# Fitting a nanobody to a helix of mixed chemistry

How do you grip a surface where greasy side chains sit beside flexible, charged ones? That is the problem posed by this site on the UPF0102 protein C8D86_10813, from bacteria. A helix mixes leucines and a phenylalanine with lysines and glutamines, while a nearby strand adds methionine and isoleucine. Burying the nonpolar groups pays, but burying polar ones without a partner costs.

Target sequence: MNVLDRHKLGKKAELLACQFLQAKGLRLLQQNYHCYYGEIDLIMQDQDDIVFVEVRCRRRTDYGNAFESISKTKIARLIKTANHFLQMKKWLDKVNSRFDVIAIHPVAGKMQIEWIEHAFSEEINRYL

Starting nanobody: EVQLVESGGGLVQAGGSLRLSCVASGITIENSFLAWYRQPPGNERDWVATIIEGLSIIADSVKGRFTVSRDNAKNTLYLQMNSLEPEDTATYYCWDADTDIWGQGTLVTVSS

Co-folded model of the target and the binder:
């Protein structure tokens, strides 16, 4: 699989995740938010909650934790990026927020989507 | 060449039903990431429904009224629209995500 094919797969996975969450009643606020600290795939609104979404797509699960493990370094960057977004919107400390994961993978020729709400928290920031 | 041809649009009274068809050529619909979109008069194109492999997803605004399906033998995508309302008036398009090809659209007008 070449680099171009991986980029197209990643974009399709993000679109599918967005549509799945919209079908669950969430509203898209922004896609691919980027700042110095990193980037966030999807920023959604679930009623009064701001939901930061990491989208993961794998064709194979040879490593059992491919969908269940996000590095501590990536989590820290996601938290900083989310706080930057909230700060730029003047929402820091004014809205509830959470981090969700959408895991997409084919199983036996069938596309599977797993929505993991509250996948990780800002607890790391509290202890650091 | 990949082509998508929609049909089945027309004028229908509120509360009525229509089934739209999208006949594909140049791709095998069974393994494709396909979607229905609609463009109400004077508005942006809105996502309606998606089907990919064994998964179908319906936009919240039409959930419970619309369903998406396919017939692999006919290489055809369907949108079944029930309990139609005037706000469903739009040109309906099918779209293939893999090739980024759109159909030409079929107009649905729902009268009150």
């Amino acid at each position: 699989m070449n680099v171009l094919d991986r980029h197209k797969l990643g974009k399709k996975a993000e679109l599918l995740a967005c549509q799945f969450l919209q079908a669950k009643g969430l509203r898209l606020l922004q896609q691919n938010y980027h700042c110095y600290y990193g980037e966030i795939d999807l920023i959604m609104q679930d009623q009064d909650d701001i939901v930061f979404v990491e989208v993961r797509c794998r064709r194979r699960t040879d490593y059992g934790n491919a969908f269940e493990s996000i590095s501590k370094t990536k989590i820290a960057r996601l938290i900083k990026t989310a706080n930057h977004f909230l700060q730029m919107k003047k929402w820091l400390d004014k809205v509830n927020s959470r981090f969700d994961v959408i895991a997409i993978h084919p199983v036996a020729g069938k596309m599977q989507i797993e929505w993991i709400e509250h996948a990780f928290s800002e607890e790391i920031n509290r202890y650091l | 060449e990949v082509q998508l041809v929609e049909s089945g649009g027309g004028l229908v009274q509120a509360g009525g039903s229509l089934r739209l068809s999208c006949v594909a050529s140049g791709i095998t619909i069974e393994n494709s990431f396909l979607a229905w979109y609609r463009q109400p008069p004077g508005n942006e194109r809105d996502w309606v429904a998606t089907i990919i492999e064994g998964l179908s997803i319906i936009a919240d605004s039409v959930k419970g009224r619309f369903t998406v399906s396919r017939d692999n033998a006919k290489n055809t995508l369907y949108l079944q629209m029930n309990s139609l309302e005037p706000e469903d008036t739009a040109t309906y398009y099918c779209w293939d995500a893999d090739t980024d090809i759109w159909g030409q659209g079929t107009l649905v007008t729902v009268s009150s």

All structures and changes in binding here are computed, and none is measured. Numbering runs sequentially along each chain, without an antibody scheme. Substitutions are always in the binder, and each step modifies the running best, initially the starting design.

## Step 1: T50K+D98Y

In the binder, T50 hydrogen-bonds to target Q19, and D98 forms a salt bridge with target K12. Is T50K+D98Y expected to increase affinity?

Result: No; a large decrease is expected. The variant has no reliable pose. Removing an acid and adding a base probably suits this lysine-rich helix poorly.

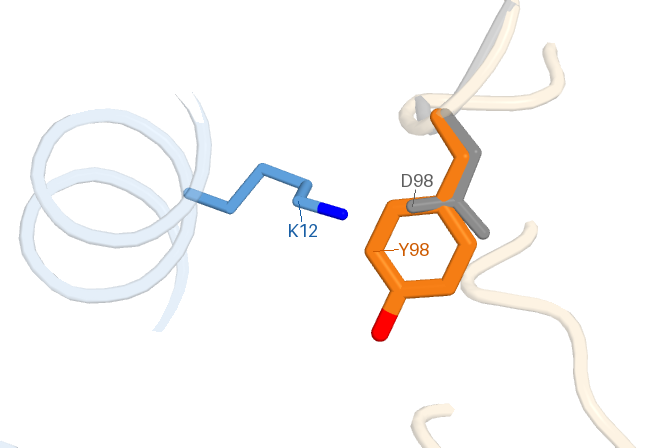
D98Y near target K12, overlaid on the earlier pose, with the old side chain gray, the new one orange and target residues blue. Here and below, any dashes link polar atoms that lie close in one sampled model; the text counts only contacts that most of the models share.

## Step 2: I57Y+I58T

Binder I57 rests against target F20, while I58 only grazes target A23. Good or bad for binding: I57Y+I58T?

Result: Bad, by a wide predicted margin. No dependable pose emerges. Tyrosine may be too bulky beside F20, though either substitution could be responsible.

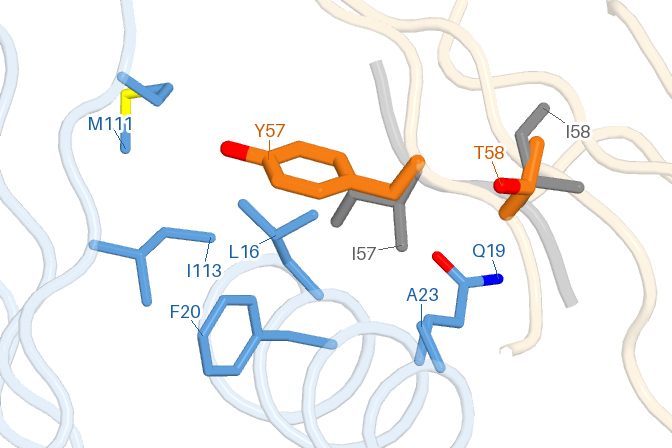
I57Y+I58T with target Q19, F20 and A23.

## Step 3: I52Y+A97F

Binder I52 lies against target L16 and M111, and A97 just brushes target K12. I need a binder at least as good as the running best. Does I52Y+A97F clear that bar?

Result: Yes, it is predicted to surpass it, and becomes the running best. Y52 keeps M111, F97 spreads over target K11, K12 and L15, and binder D98 gains a backbone hydrogen bond to target K8. Lysine's stem is hydrocarbon, so a ring can plausibly cover it along with the leucine.

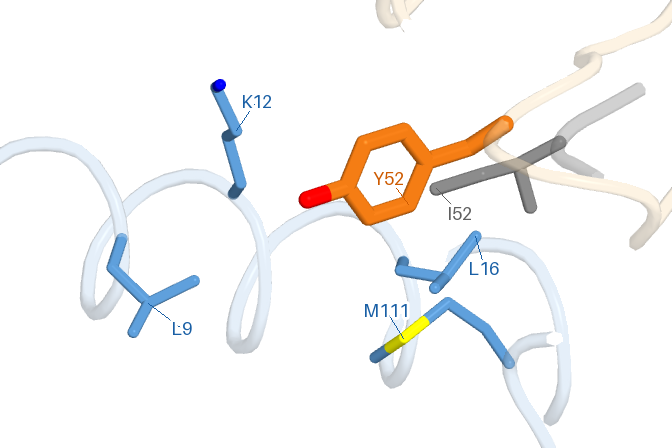
I52Y with target K12, L16 and M111.

## Step 4: F33V+T50Y

Binder F33 covers target K12, L15 and L16, and T50 bonds to target Q19. Does F33V+T50Y reduce affinity?

Result: Yes, the predicted reduction is large. V33 loses L15, and Y50 leans on L15 and Q19 without the threonine's hydrogen bond. New polar contacts elsewhere, including binder W47 to Q19, apparently cannot compensate, and the bond to target K8 disappears.

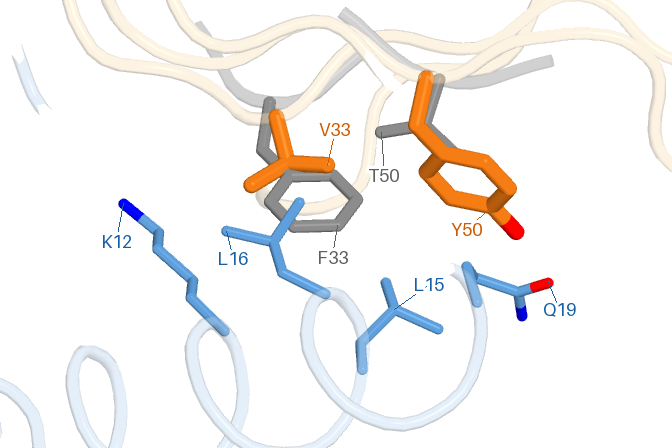
F33V+T50Y with target K12, L15, L16 and Q19.

## Step 5: F33D+I58W

The binder's F33 ring sits on target K12, L15 and L16, whereas I58 hardly reaches target A23. Is F33D+I58W expected to increase affinity?

Result: No; a steep decrease is expected. The complex cannot be modelled reliably. Burying a carboxylate against leucines is probably costly, and the tryptophan's share is unknown.

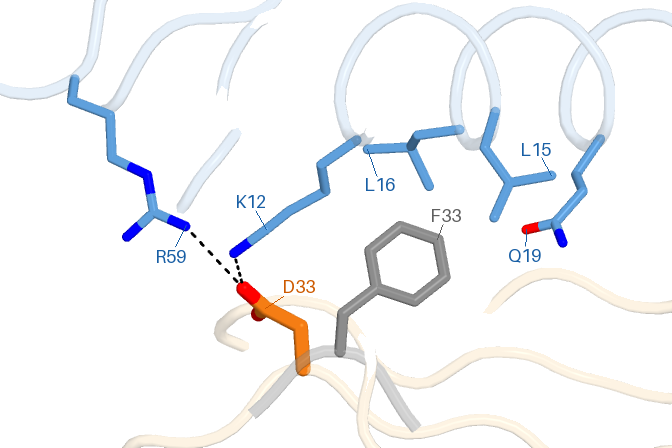
F33D with target K12, L15 and L16.

## Step 6: Y52G+D98H

Binder Y52 touches target M111, while D98 pairs with target K12 and bonds through its backbone to target K8. Good or bad for binding: Y52G+D98H?

Result: Bad, the prediction says. The binder adopts a different pose, with G52 making no lasting contact and H98 meeting target M111 and R59. Losing both a ring and a salt bridge may leave the original orientation poorly anchored.

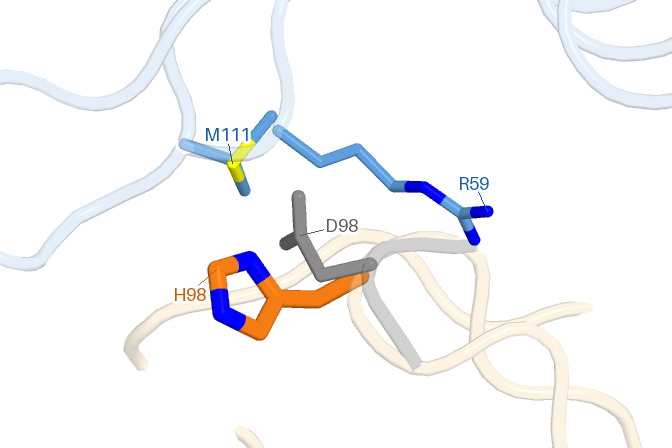
D98H with target R59 and M111, the old binder overlaid on the new pose.

## Step 7: L55I+I58L+F97M+D98P

Binder L55 contacts target L16, M111 and I113, and I58 skims target A23. Binder F97 covers target K11, K12 and L15, and D98 holds target K8 and K12. Does L55I+I58L+F97M+D98P at least match the running best?

Result: No, it is predicted to fall far short. I55 adds target Q112 and L58 changes little, but M97 loses L15 and P98 loses the salt bridge. Those losses are likely culprits, although binder Y52 and E53 also lose contacts with M111.

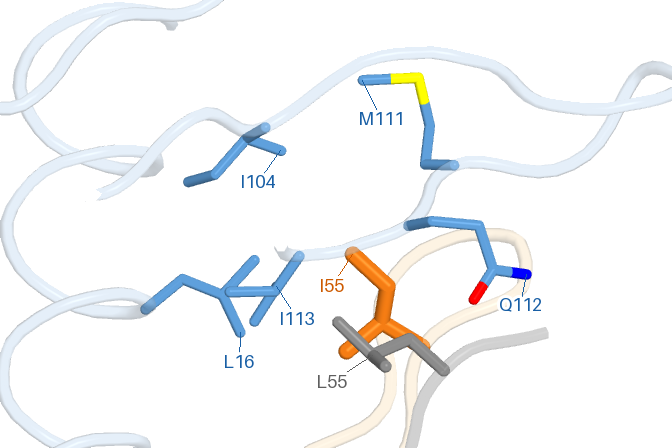
L55I with target L16, M111, Q112 and I113.

## Step 8: Y52E+I58L

Binder Y52 leans on target M111, and I58 sits at the fringe by target A23. Does Y52E+I58L reduce affinity?

Result: Yes, a reduction is predicted. L58 stays peripheral, and E52 only brushes target K12 and M111. An acid near a lysine sounds attractive, but no salt bridge appears, and glutamate probably covers methionine poorly.

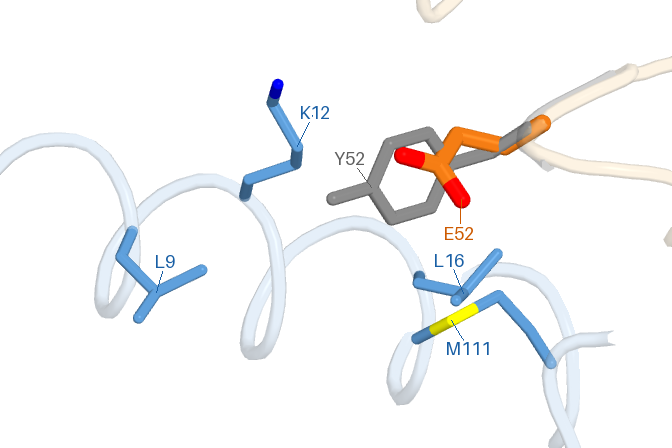
Y52E with target K12, L16 and M111.

## Step 9: T50N+L55V+I57V+D98Y

Binder T50 and D98 make polar contacts with target Q19, K8 and K12, while L55 and I57 together cover target L16, F20, M111 and I113. Is T50N+L55V+I57V+D98Y expected to increase affinity?

Result: No; a large decrease is expected. No trustworthy pose results. The aspartate's charge is gone and two hydrophobic side chains shrink, but the causes cannot be separated.

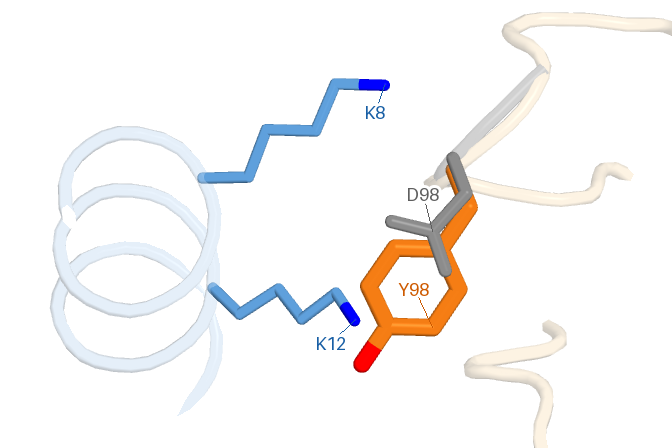
D98Y near target K8 and K12, overlaid on the earlier pose.

## Step 10: L55W+F97A

Binder L55 nestles among target L16, M111 and I113, and F97 lies across target K11, K12 and L15. Good or bad for binding: L55W+F97A?

Result: Very bad, as predicted binding goes. The binder's placement becomes uncertain. Tryptophan may crowd the strand, while alanine probably leaves L15 less covered.

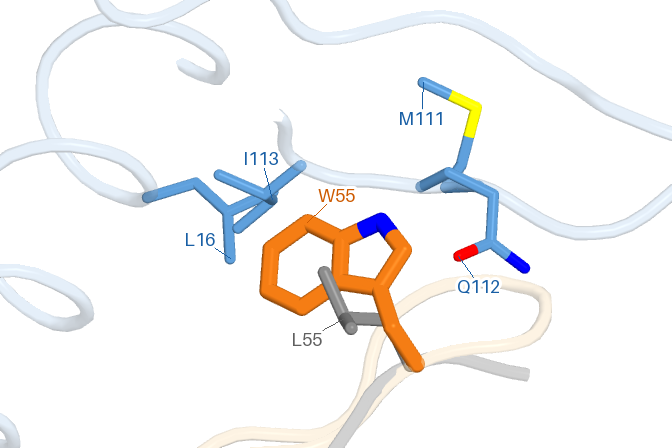
L55W near target L16, M111 and I113, overlaid on the earlier pose.

## Step 11: F33I+F97Y

Binder F33 and F97 share target K12 and L15, with F33 also reaching target L16 and F97 target K11. Is F33I+F97Y at least as good as the running best?

Result: Yes, it is predicted to roughly match it, and the running best stays. I33 keeps K12 and L16, and Y97 keeps K12 and L15. Continued cover of both leucines may explain the tolerance, despite a lost bond to target K8.

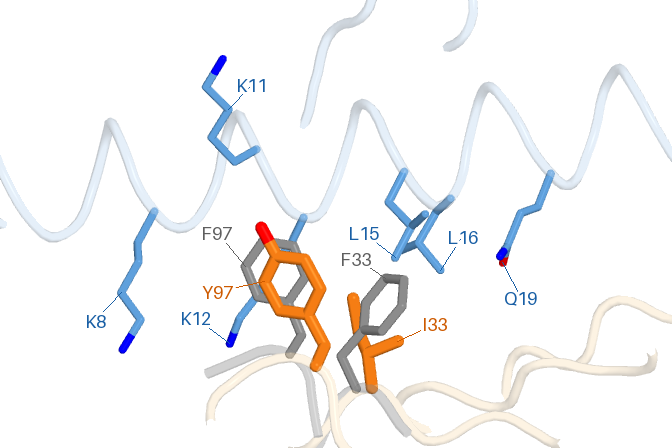
F33I+F97Y with target K11, K12, L15 and L16.

## Step 12: Y52N+F97M

Binder Y52 meets target M111, and F97 spans target K11, K12 and L15. Does Y52N+F97M reduce affinity?

Result: Yes, sharply, according to the prediction. N52 scarcely reaches M111 and M97 retains only K12. Binder F33 also leaves K12 and L15 while gaining M111, so poorer cover of the helix is a likely cause.

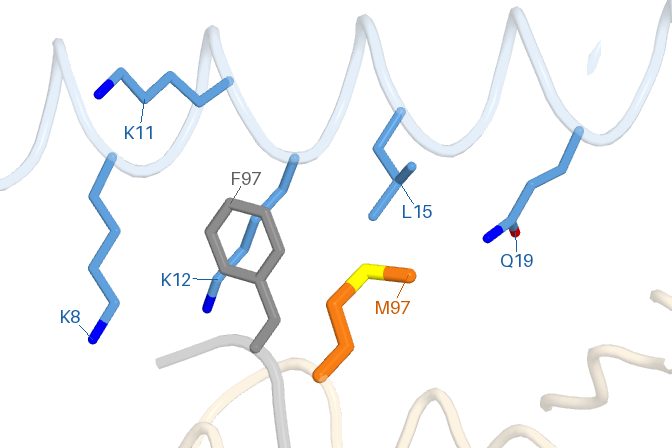
F97M with target K11, K12 and L15.

## Step 13: T50A+Y52F+L55P+D98E

Binder T50 bonds to target Q19, Y52 and L55 share target M111, and D98 pairs with target K12. Is T50A+Y52F+L55P+D98E expected to increase affinity?

Result: No; a large decrease is expected. There is no credible pose to inspect. Alanine cannot replace the threonine's hydrogen bond and proline may distort CDR2, so the milder Y52F and D98E cannot be judged individually.

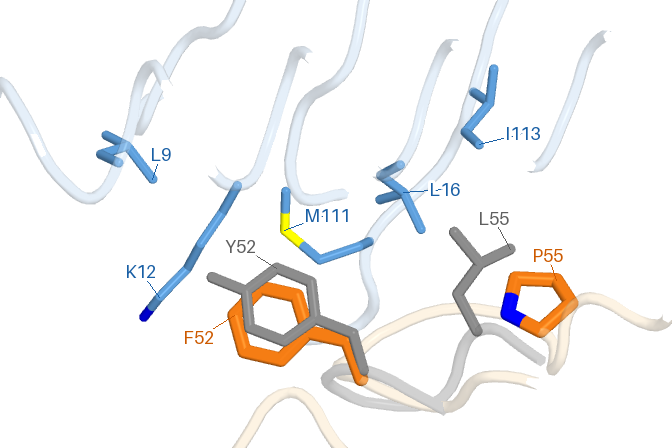
Y52F+L55P near target L16, M111 and I113, overlaid on the earlier pose.

## Step 14: I29V+F33Y+G54N+L55I

Binder I29 and G54 have no persistent target contacts. Binder F33 covers target K12, L15 and L16, and L55 touches target L16, M111 and I113. Good or bad for binding: I29V+F33Y+G54N+L55I?

Result: Good; predicted binding improves, making this the running best. Y33 keeps the ring's contacts and adds hydrogen bonds to Q19 and the L16 backbone on the target. N54 meets target K110 and M111 and bonds to the M111 backbone, while binder Y52 and E53 lose contacts there. I55 keeps its neighbors and V29 stays clear. Adding hydrogen bonds while the leucines remain covered probably helps, though no substitution is tested alone.

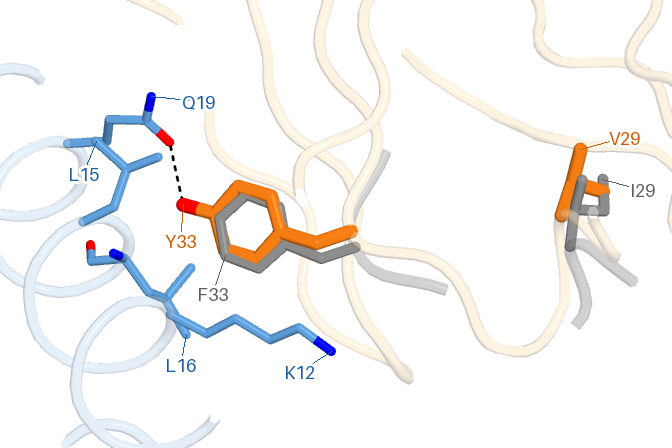
F33Y and I29V, with target K12, L15, L16 and Q19.

## Step 15: I57N+D98A

Binder I57 now touches target L16, Q19 and F20, and D98 keeps its salt bridge with target K12. Does I57N+D98A hold up against the running best?

Result: No, it is predicted to fall far short. No convincing pose is found. An amide probably suits the greasy patch poorly, and alanine offers the lysine no charge.

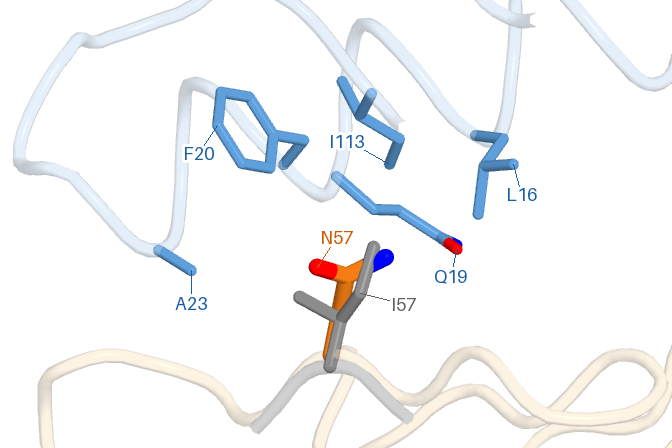
I57N near target L16, Q19 and F20, overlaid on the earlier pose.

## Step 16: Y33D+N54Y

Binder Y33 covers target K12, L15 and L16 and bonds to target Q19, while N54 bonds to the target's M111 backbone. Does Y33D+N54Y reduce affinity?

Result: Yes, a large reduction is predicted. D33 gains a salt bridge with K12 but abandons both leucines and Q19, and Y54 touches only target K110. An exposed ion pair seemingly cannot repay the lost packing and hydrogen bonds.

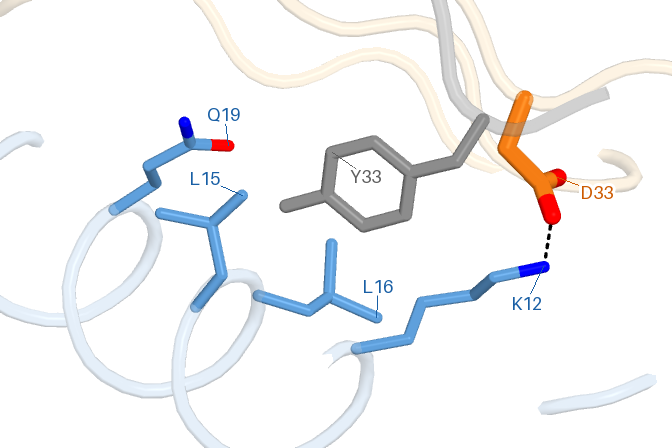
Y33D with target K12, L15, L16 and Q19.

## Step 17: I57L+T99S

Binder I57 lies against target L16, Q19 and F20, and T99 has no regular partner. Is I57L+T99S expected to increase affinity?

Result: Yes, an increase is expected, and this becomes the running best. L57 keeps Q19 and F20, while S99 stays out of contact. Binder Y37 bonds to Q19 and W47 gains target Q22 and A23, though binder I55 and L57 both leave L16. Leucine's different branching may let the framework settle against the helix.

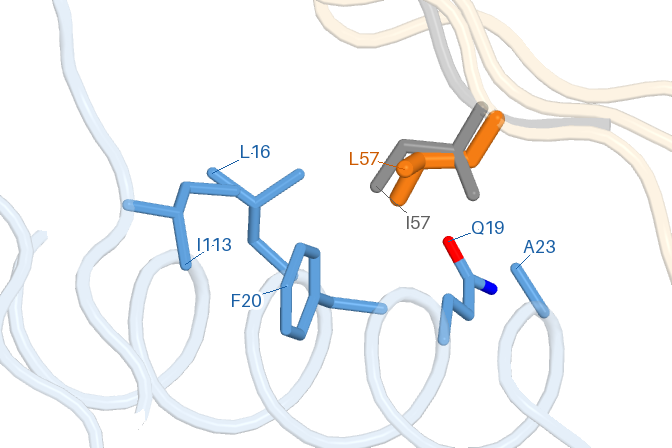
I57L with target L16, Q19, F20 and A23.

## Step 18: N31D+S56T

Neither N31 nor S56 of the binder consistently touches the target. Good or bad for binding: N31D+S56T?

Result: Neither; predicted binding is about the same, so the running best stays. D31 and T56 also remain out of contact. Extra negative charge seems to achieve little without a partner.

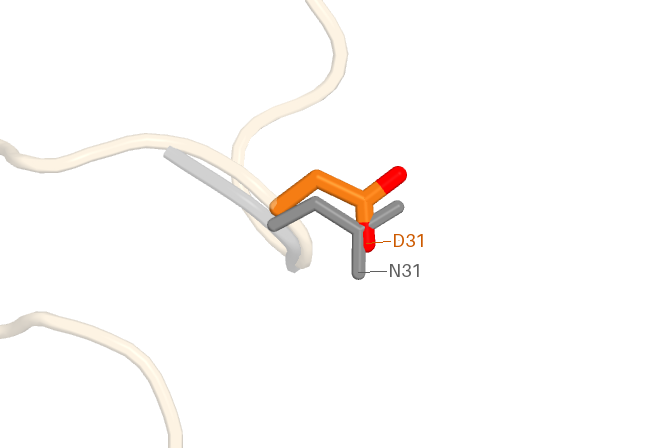
N31D, with no target residue close enough to draw.

## Step 19: I55V+F97V

Binder I55 contacts target M111 and I113, and F97 covers target K11, K12 and L15. I need something at least as good as the running best. Does I55V+F97V qualify?

Result: Yes, it is predicted to roughly match it, without replacing it. V55 keeps both partners and V97 keeps only L15. Binder Y52 gains a hydrogen bond to K12, while bonds from binder Y37 to target Q19 and D98 to target K8 vanish. Reaching L15 may matter more at position 97 than having a ring.

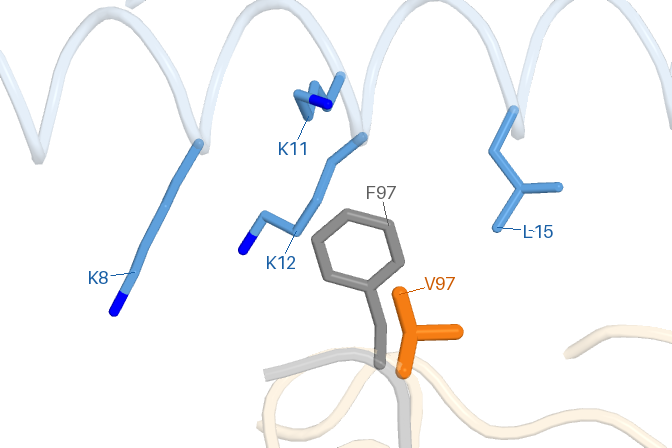
F97V with target K11, K12 and L15.

## What this target wants

The best design overall comes from step 17 and carries I29V+F33Y+I52Y+G54N+L55I+I57L+A97F+T99S. Its interface is modelled with confidence, and it is predicted to bind far better than the start.

Final sequence: EVQLVESGGGLVQAGGSLRLSCVASGITVENSYLAWYRQPPGNERDWVATIYENISLIADSVKGRFTVSRDNAKNTLYLQMNSLEPEDTATYYCWDFDSDIWGQGTLVTVSS

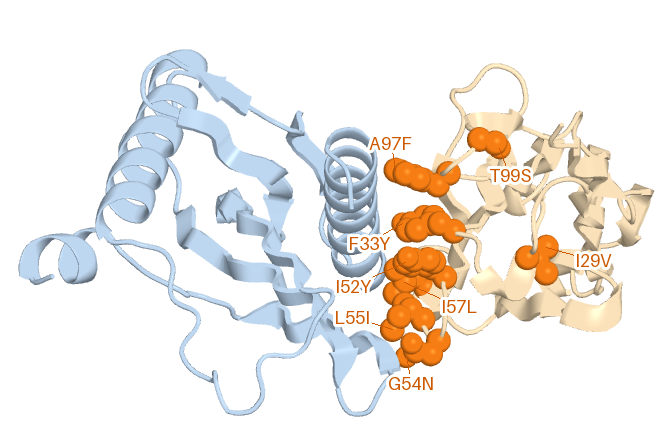
The final complex, with the target pale blue, the binder pale orange and side chains that differ from the start as orange spheres.

Because substitutions always come in groups, preferences at single positions are inferences. Along the helix, the predictions favor hydrophobic cover for target L15 and L16. At binder position 33, tyrosine supplies that plus hydrogen bonds, and isoleucine is tolerated. Position 97 favors a side chain that reaches L15, as phenylalanine, tyrosine and valine do, alongside binder W95.

Polar groups are favored where they have partners: binder T50 and Y37 at target Q19, N54 at the target's M111 backbone, and D98 at target K12. Every variant replacing T50 or D98 is predicted to bind worse. Toward the strand and the helix end, the predictions favor tyrosine at binder 52, a medium aliphatic residue at 55 against target M111 and I113, and leucine at 57 against target F20, supported by framework W47.

They disfavor combinations that put aspartate at binder 33, glycine or a short or acidic polar residue at 52, tryptophan or proline at 55, tyrosine or asparagine at 57, or methionine at 97. Above all, they argue against uncovering the target's leucines in pursuit of its lysines.